# Substitutions in a nanobody designed against a mycobacterial sulfate transporter

Target, a sulfate transporter from Mycobacterium (possibly one domain of it): MTAQPYEQRLHCYEIDCAGARLDVQAHGLATVLRLRGEIDASNAGLVAQAIRRFVRLRAPLILDLSRVDYLGSAGLRVLLLIQDECRLARVHCGVVGGVALQRLTRLVTGLGLPLADSVGEALQLIRGSEKGPQRR

Starting binder, a nanobody (VHH) of 120 residues: QVQLVESGGGMVQPGGSLRLSCAASGFTFSDYDMSWVRRAPGKGPEWVSTITSLLGRPSYADSVKGRFTISRDNAKNTLYLQMNSLKPEDTALYYCATGGFKGPSGRAHWGQGTQVTVSS

Modelled complex:
């Protein structure tokens, strides 16, 4: 097994959440959870449970929803719950939205989600908070 | 067992009105966003309208805005679609759905549909 010094996104495994899938990827010190499929009241609890495992790891967390086909009100409640848990645990958390999330946030405003336009942008915010070399 | 039963379809002249109902059972109706989806002859499923479980906020396809009104009664486990100013292009089989907009899937539950025909 060769260790490489450059930062690379590594696909670790996938978690099945009954109609949604959570693709777990390591990217430097961060965990990127890429969600796809559909999230509604029937599987929201499974999705929440899966994400919570990574909150407990205390590494920075990025939830990438750009490939989610459908996100219902129950799915939005999961995002808010996870955000609150990350805040309380002092885990840096970012959310990359997509069409499904955008549709809901147009209907239900004022939620305060830490949105980023891309995984790359979300990772940059994490590096800024790590107090590395003086950067903007 | 999840069940969705649509009713209220029929034949109507252009400019007319119909009210569709969807009776739901076998799940906690108030927890689910609910949608109306239609399938016109020779076309795939087309999203019509959704009402969220969070705050009951409606949304509509551009083609029906101002003419259709979605509503729900959580006490009666019933979803409604009031359709006014109907046009021939509204002719379709109308379905009530619990989830995504992408046609039948393992997650979305769909009823059998109720036919709406708009013709002179």
């Amino acid at each position: 097994m060769t260790a490489q010094p450059y930062e690379q996104r590594l696909h670790c495994y996938e978690i099945d959440c009954a109609g949604a899938r959570l693709d777990v990827q390591a990217h430097g010190l961060a965990t990127v959870l890429r969600l796809r499929g559909e999230i509604d009241a029937s599987n929201a609890g499974l999705v929440a449970q899966a994400i919570r495992r990574f909150v407990r790891l205390r590494a920075p967390l990025i939830l990438d929803l750009s490939r989610v086909d459908y996100l219902g009100s129950a799915g939005l409640r999961v995002l808010l719950l996870i955000q609150d848990e990350c805040r309380l645990a002092r885990v840096h958390c970012g959310v990359v939205g997509g069409v499904a999330l955008q549709r809901l946030t147009r209907l239900v405003t004022g939620l305060g989600l830490p949105l980023a336009d891309s995984v790359g942008e979300a990772l940059q915010l994490i590096r800024g908070s790590e107090k590395g070399p003086q950067r903007r | 067992q999840v069940q969705l039963v649509e009713s209220g379809g029929g034949m109507v002249q252009p400019g007319g009105s119909l009210r569709l109902s969807c009776a739901a059972s076998g799940f906690t109706f108030s927890d689910y966003d609910m949608s109306w989806v239609r399938r016109a002859p020779g076309k795939g499923p087309e999203w019509v309208s959704t009402i969220t479980s969070l705050l009951g906020r409606p949304s509509y396809a551009d083609s029906v805005k101002g003419r259709f009104t979605i509503s729900r009664d959580n006490a009666k486990n019933t979803l409604y679609l009031q359709m006014n100013s109907l046009k021939p292009e509204d002719t379709a089989l109308y379905y009530c759905a619990t989830g995504g907009f992408k046609g039948p899937s393992g997650r979305a539950h769909w009823g059998q549909g109720t036919q709406v025909t708009v013709s002179s």

Residues are numbered sequentially along each chain, without an antibody numbering scheme. All complexes were modeled, and the binding outcomes were predicted from them rather than measured.

The site on the target had a loop region and a helical region. The loops carried mostly polar or small residues, including Glu38, Asp40, Ala41, Ser42, Asn43 and Tyr70. The helices presented Ser73, Arg77 and Arg103 beside a hydrophobic surface that included Leu76, Leu104, Leu107 and the adjoining Val108.

In the starting binder, Tyr32 of CDR1 lay against target Ala41, and Asp33 hydrogen-bonded to target Tyr70 and Ser73. CDR2 met target Ser73, Arg77, Leu107 and Val108. In CDR3, Phe101 rested on target Arg103, while Arg107 formed salt bridges with target Glu38 and Asp40. Each variant was made from the running best and compared with it.

## Pro58→Thr

For the Pro58→Thr variant, binding was expected to be stronger than the starting design's. The CDR2 proline had no persistent contact with the target, and threonine only grazed target Leu107, so the contacts did not explain the gain. Removing proline frees the backbone, which may have helped the loop settle. Thr58 was carried forward.

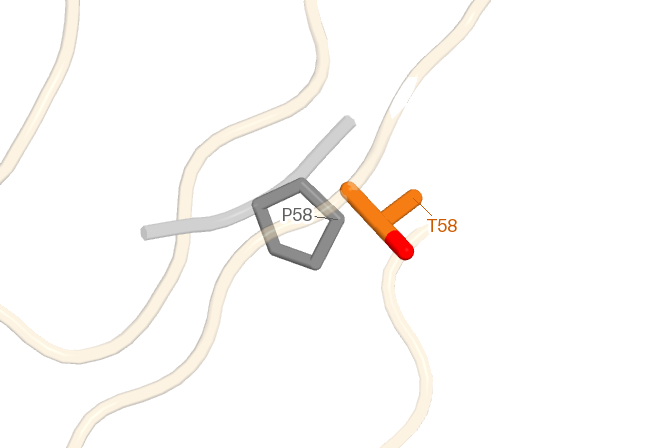
Pro58→Thr, with the old side chain in gray and the new in orange; target residues, blue in close-ups, are too distant to be drawn here. Throughout, dashed lines are the polar contacts of just the one model drawn; the description keeps to bonds found in a majority of the models.

## Phe101→Gly

In the model, Phe101→Gly appeared to leave the nanobody much worse at binding the target. The CDR3 ring had rested against target Arg103 and Leu107, and with glycine the binder could not be placed reliably. Glycine removes the side chain and loosens the backbone, and either effect could have contributed. Phe101 was retained.

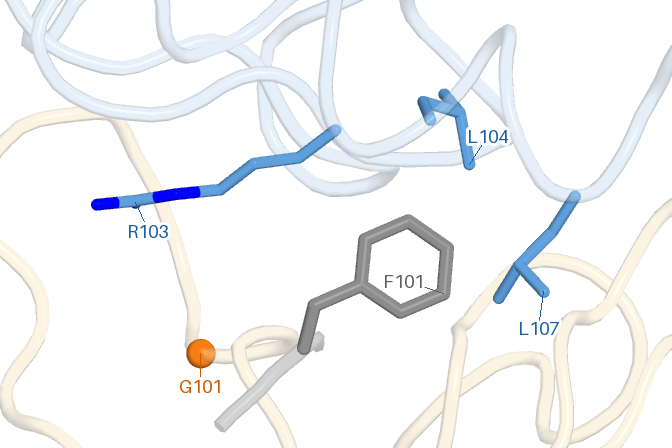
Phe101→Gly, overlaid on the earlier design's pose, with target Arg103, Leu104 and Leu107.

## Asp33→Tyr

According to the structural model, Asp33→Tyr greatly decreased binding. The CDR1 aspartate had hydrogen-bonded to target Tyr70 and to both the side chain and backbone of Ser73, while lying against Gly72. The variant had no well-defined binding position. A large ring probably could not reproduce the bonds of a compact carboxylate so near the target's backbone, and Asp33 stayed.

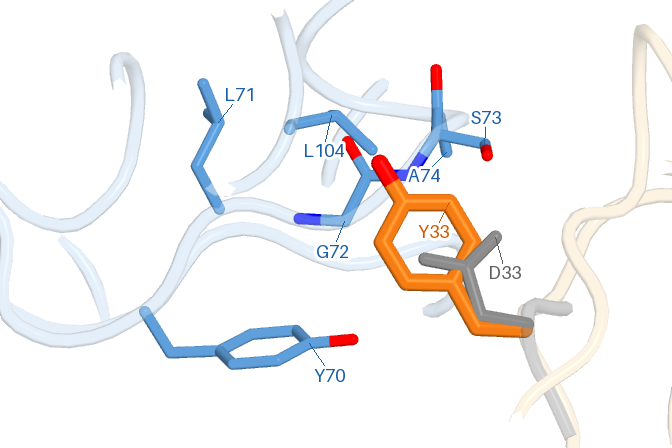
Asp33→Tyr, superimposed on the earlier design's pose, with target Tyr70, Gly72, Ser73 and their neighbors.

## Ser53→Asn, Phe101→Met and Gly106→Asn

Following Ser53→Asn, Phe101→Met and Gly106→Asn together, predicted binding was sharply reduced. In the running best, Ser53 of CDR2 hydrogen-bonded to target Ser73 and Arg77. In CDR3, Phe101 contacted target Arg103 and Leu107, and the backbone of Gly106 bonded to target Glu38.

The variant gave no dependable complex. Because all three substitutions altered contacting residues, the loss could not be assigned to any one, and none was kept.

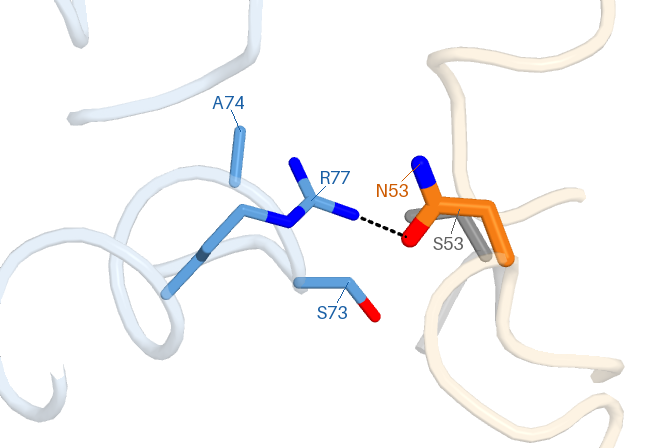
Ser53→Asn with target Ser73, Ala74 and Arg77.

## Thr52→Ile

The Thr52→Ile variant was expected to bind much more strongly than the running best. The CDR2 threonine had only brushed target Ser73, Leu104 and Val108. Isoleucine nestled against target Leu104 and Leu107, and binder Arg57 gained a hydrogen bond to the backbone of that same Leu107.

Both side chains branch at the beta carbon, but isoleucine has an ethyl group where threonine has a hydroxyl. The longer, nonpolar side chain probably suited the target's leucines better. This variant became the running best.

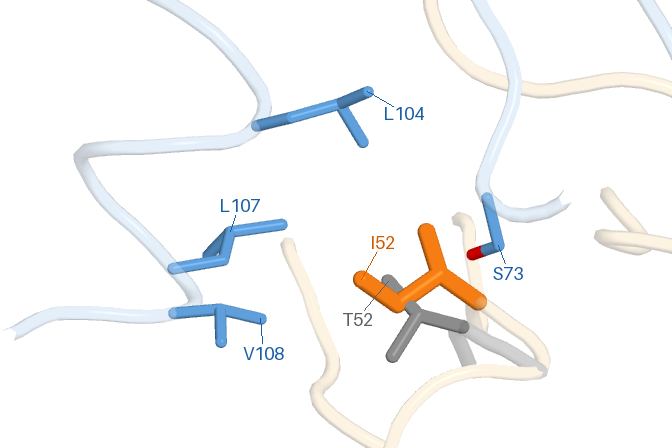
Thr52→Ile with target Ser73, Leu104, Leu107 and Val108.

## Tyr32→Phe

In the model, Tyr32→Phe appeared to leave the nanobody no better or worse at binding. Either ring at this CDR1 position lay against target Ala41, suggesting that the tyrosine hydroxyl added little in this setting. The running best kept Tyr32.

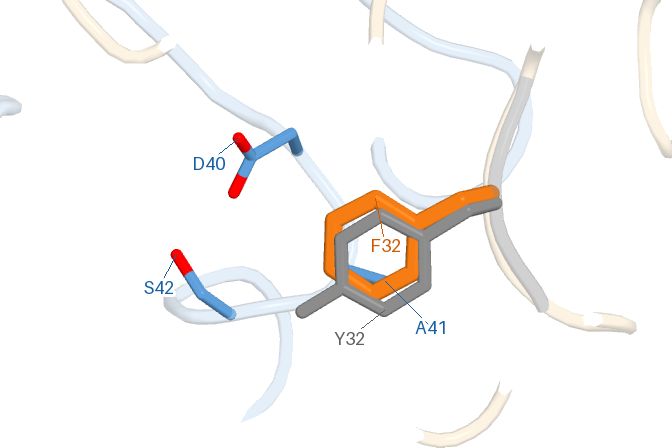
Tyr32→Phe with target Asp40, Ala41 and Ser42.

## Gly106→Ala

According to the structural model, Gly106→Ala left binding essentially unaffected. The CDR3 glycine had made only marginal contact with target Glu38 in the running best, whereas alanine formed a backbone hydrogen bond to it. Glycine had made that bond in an earlier complex, so the methyl group did not seem necessary for it. The substitution was not adopted.

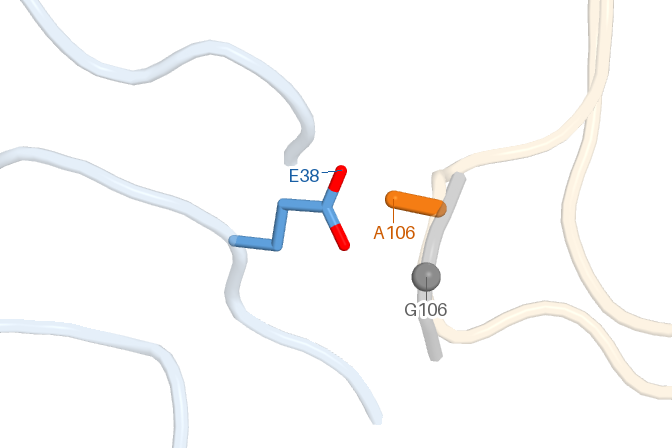
Gly106→Ala with target Glu38.

## Thr58→Asn

Following Thr58→Asn, predicted binding was greatly reduced. Both residues made only glancing contact with target Leu107, so the contacts offered no explanation. Since threonine outperformed both proline and asparagine, its preference for an extended backbone may have supported the shape of CDR2. Thr58 remained.

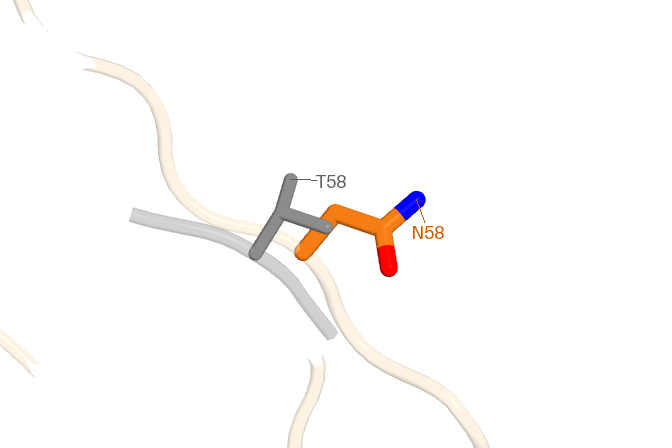
Thr58→Asn, with no target residue near enough to be drawn.

## Ile52→Leu

For the Ile52→Leu variant, expected binding was on par with the running best's. Leucine sat against target Leu104 and Leu107 as isoleucine had, and binder Leu54 gained contact with target Ser73. Hydrophobic bulk apparently mattered more here than where the side chain branched. The running best was unchanged.

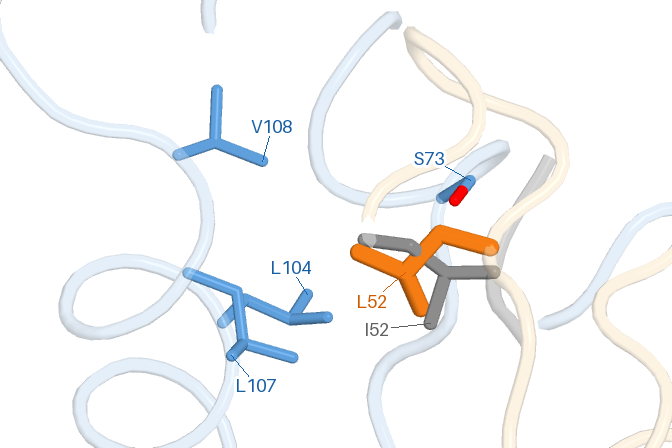
Ile52→Leu with target Ser73, Leu104, Leu107 and Val108.

## Tyr32→Leu

In the model, Tyr32→Leu appeared to make the nanobody far poorer at binding. Tyrosine had rested on target Ala41, but leucine scarcely reached it, and a hydrogen bond gained between binder Ser53 and target Ser73 did not compensate. Phenylalanine had been tolerated, so the position seemed to need the reach and flat face of an aromatic ring. Tyr32 was retained.

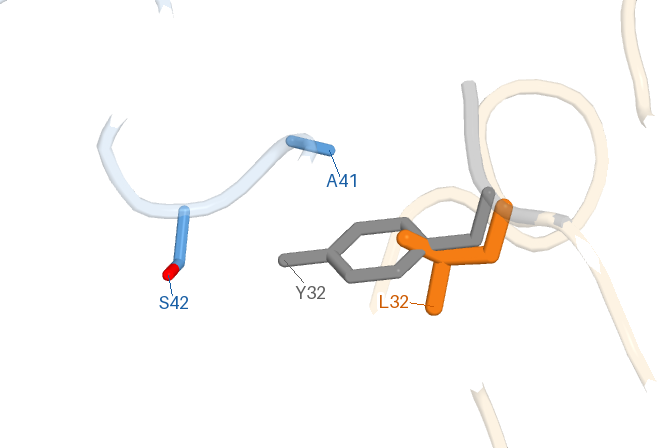
Tyr32→Leu with target Ala41 and Ser42.

## Asp33→Thr

According to the structural model, Asp33→Thr severely decreased binding. Aspartate had hydrogen-bonded to target Tyr70 and Ser73, whereas the threonine variant had no trustworthy placement. Threonine is small and polar, but its hydroxyl probably could not stand in for a charged group that accepts hydrogen bonds in several directions. The variant was set aside.

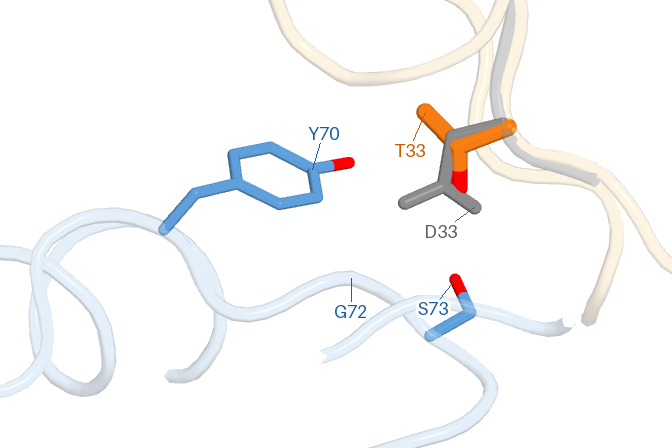
Asp33→Thr, overlaid on the earlier design's pose, with target Tyr70, Gly72 and Ser73.

## Asp33→Leu

Following Asp33→Leu, computed binding was sharply reduced. Leucine resembles aspartate in shape, but its side chain cannot hydrogen-bond to target Tyr70 or Ser73, and the binder's position again became uncertain. Aromatic, small polar and aliphatic replacements had all fared badly, which pointed to a need for the carboxylate itself. Asp33 stayed.

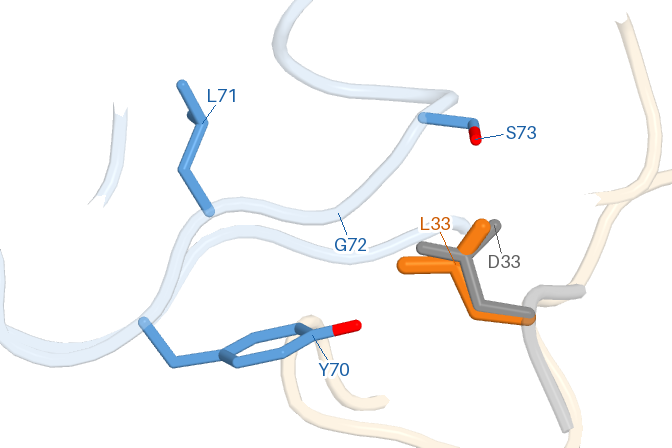
Asp33→Leu, superimposed on the earlier design's pose, with target Tyr70, Leu71, Gly72 and Ser73.

## Ile52→Leu, Leu54→Phe and Ser105→Leu

The variant combining Ile52→Leu, Leu54→Phe and Ser105→Leu was expected to bind more strongly than the running best. Binder Leu52 preserved the contacts with target Leu104 and Leu107. At position 54 of CDR2, leucine had touched target Leu76 and Val108. Phenylalanine kept those contacts and the backbone hydrogen bond to target Ser73, and also lay against target Ser73, Arg77, Leu80 and Leu111. In CDR3, Ser105 had hydrogen-bonded to target Glu38, which Leu105 merely skimmed.

Ile52→Leu alone had been neutral and Ser105→Leu gave up a bond, so the broader packing of Phe54 was a plausible source of the gain, although no variant isolated that substitution. All three were carried forward.

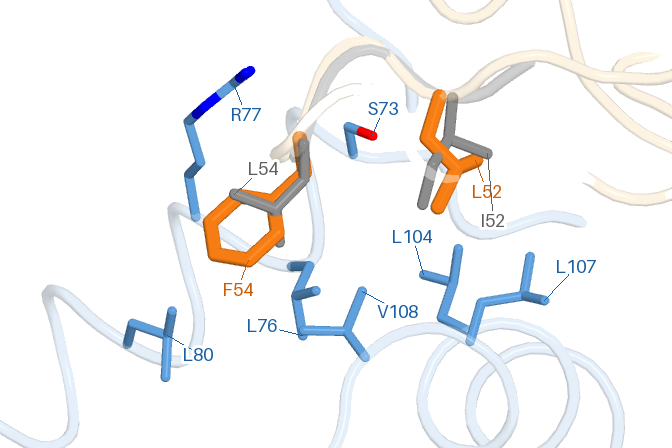
Leu54→Phe and Ile52→Leu with target Ser73, Leu76, Arg77, Leu80, Leu104, Leu107 and Val108.

## Phe54→Asp

In the model, Phe54→Asp appeared to leave the nanobody much worse at binding. Aspartate formed a salt bridge with target Arg77 but lost the ring's broad hydrophobic contact and the backbone bond to target Ser73. Elsewhere, binder Leu55 gained contact with target Val108, and binder Gly106 lost its backbone bond to target Glu38.

The new charge pair evidently did not repay the lost packing, perhaps partly because a carboxylate is costly to strip of water beside nonpolar residues. Phe54 was retained.

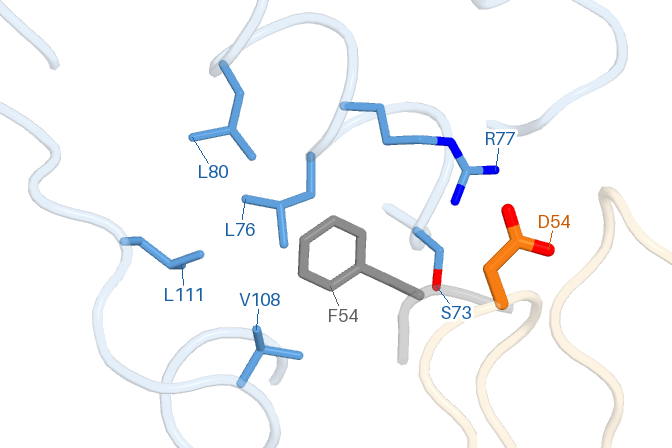
Phe54→Asp with target Ser73, Leu76, Arg77, Leu80, Val108 and Leu111.

## Leu52→Asp

According to the structural model, Leu52→Asp greatly decreased binding. Leucine had fitted against target Leu104 and Leu107, and with aspartate no reliable complex emerged. The series at this position was consistent with a hydrophobic requirement: isoleucine and leucine were comparable, while polar threonine and charged aspartate fared much worse. Leu52 remained.

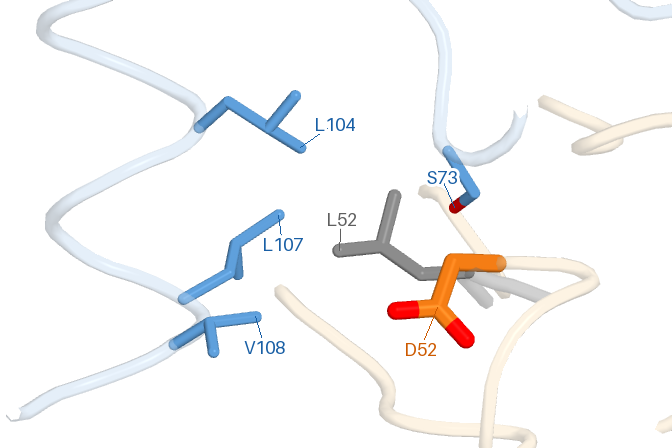
Leu52→Asp with target Ser73, Leu104, Leu107 and Val108.

## Ser53→Leu, Gly103→Trp and Arg107→Tyr

Following Ser53→Leu, Gly103→Trp and Arg107→Tyr in the binder, predicted binding was heavily reduced. Ser53 had hydrogen-bonded to target Ser73 and Arg77, while Gly103 of CDR3 had no lasting target contact. Arg107 had engaged the target's loops through a salt bridge to Asp40, hydrogen bonds to Ser42 and the Ala18 backbone, and contact with Asn43.

The variant could not be positioned with any certainty. Lost polar bonds, lost charge or added bulk could each have been responsible, and none of the substitutions was kept.

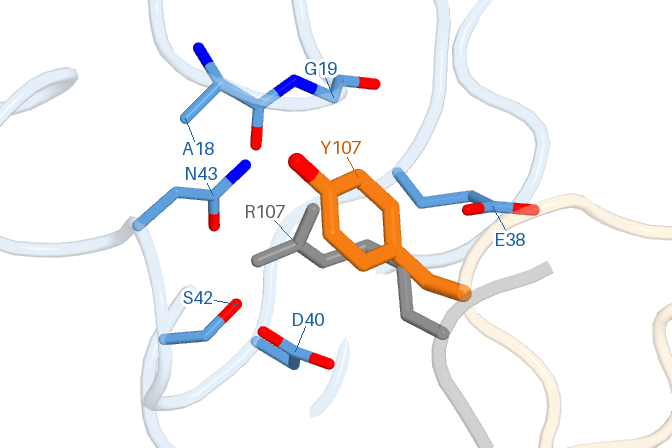
Arg107→Tyr with target Ala18, Gly19, Glu38, Asp40, Ser42 and Asn43.

## Gly100→Ser

For the Gly100→Ser variant, binding was expected to be weaker than the running best's. The CDR3 glycine had made a backbone hydrogen bond to target Tyr70, whereas serine kept only a faint contact with it. Adding even a small side chain may have shifted the backbone out of bonding position. Gly100 stayed.

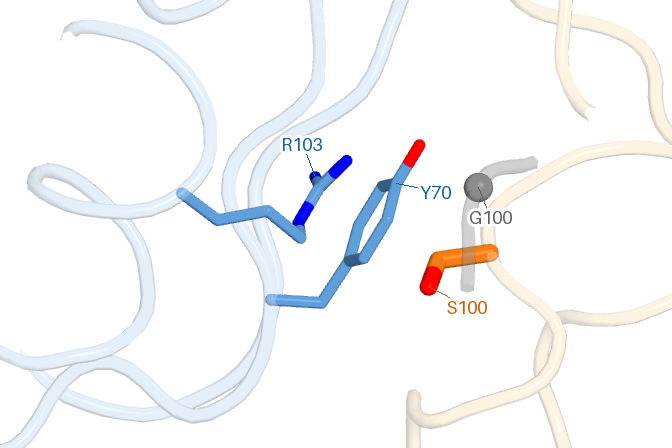
Gly100→Ser with target Tyr70 and Arg103.

## The resulting design

The best design overall came from the Ile52→Leu, Leu54→Phe and Ser105→Leu variant: QVQLVESGGGMVQPGGSLRLSCAASGFTFSDYDMSWVRRAPGKGPEWVSTILSFLGRTSYADSVKGRFTISRDNAKNTLYLQMNSLKPEDTALYYCATGGFKGPLGRAHWGQGTQVTVSS

It differed from the start by Thr52→Leu, Leu54→Phe, Pro58→Thr and Ser105→Leu. Its predicted binding was far stronger than the starting design's, and its interface was modeled with confidence.

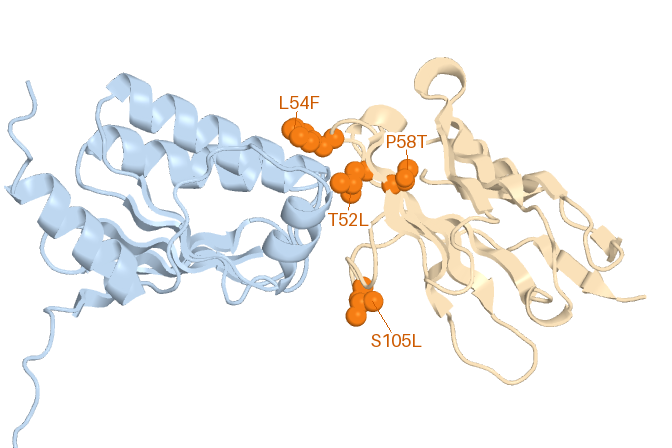
The whole final complex, with the target in pale blue, the binder in pale orange and the side chains that differ from the start as orange spheres.

## What this target wants from a binder

Against the target's helical region, the predictions favored a hydrophobic CDR2 surface. This meant isoleucine or leucine at binder position 52, facing target Leu104 and Leu107, and a large nonpolar residue at 54, where the best design's phenylalanine reached target Leu76, Leu80, Val108 and Leu111. Threonine was preferred at binder position 58, for reasons the contacts did not reveal.

In the other binder loops, they favored an aromatic ring at 32 against target Ala41, aspartate at 33 for target Tyr70 and Ser73, glycine at 100 for its backbone bond to target Tyr70, and phenylalanine at 101 against target Arg103. Binder Ser53 and Arg107 supplied polar bonds that seemed worth preserving, although they were only replaced alongside other residues.

The predictions argued against aspartate at binder positions 52 and 54, even where a salt bridge was available, and against asparagine at 58. They also disfavored losing the ring at 32 or 101, the carboxylate at 33, or the glycine at 100.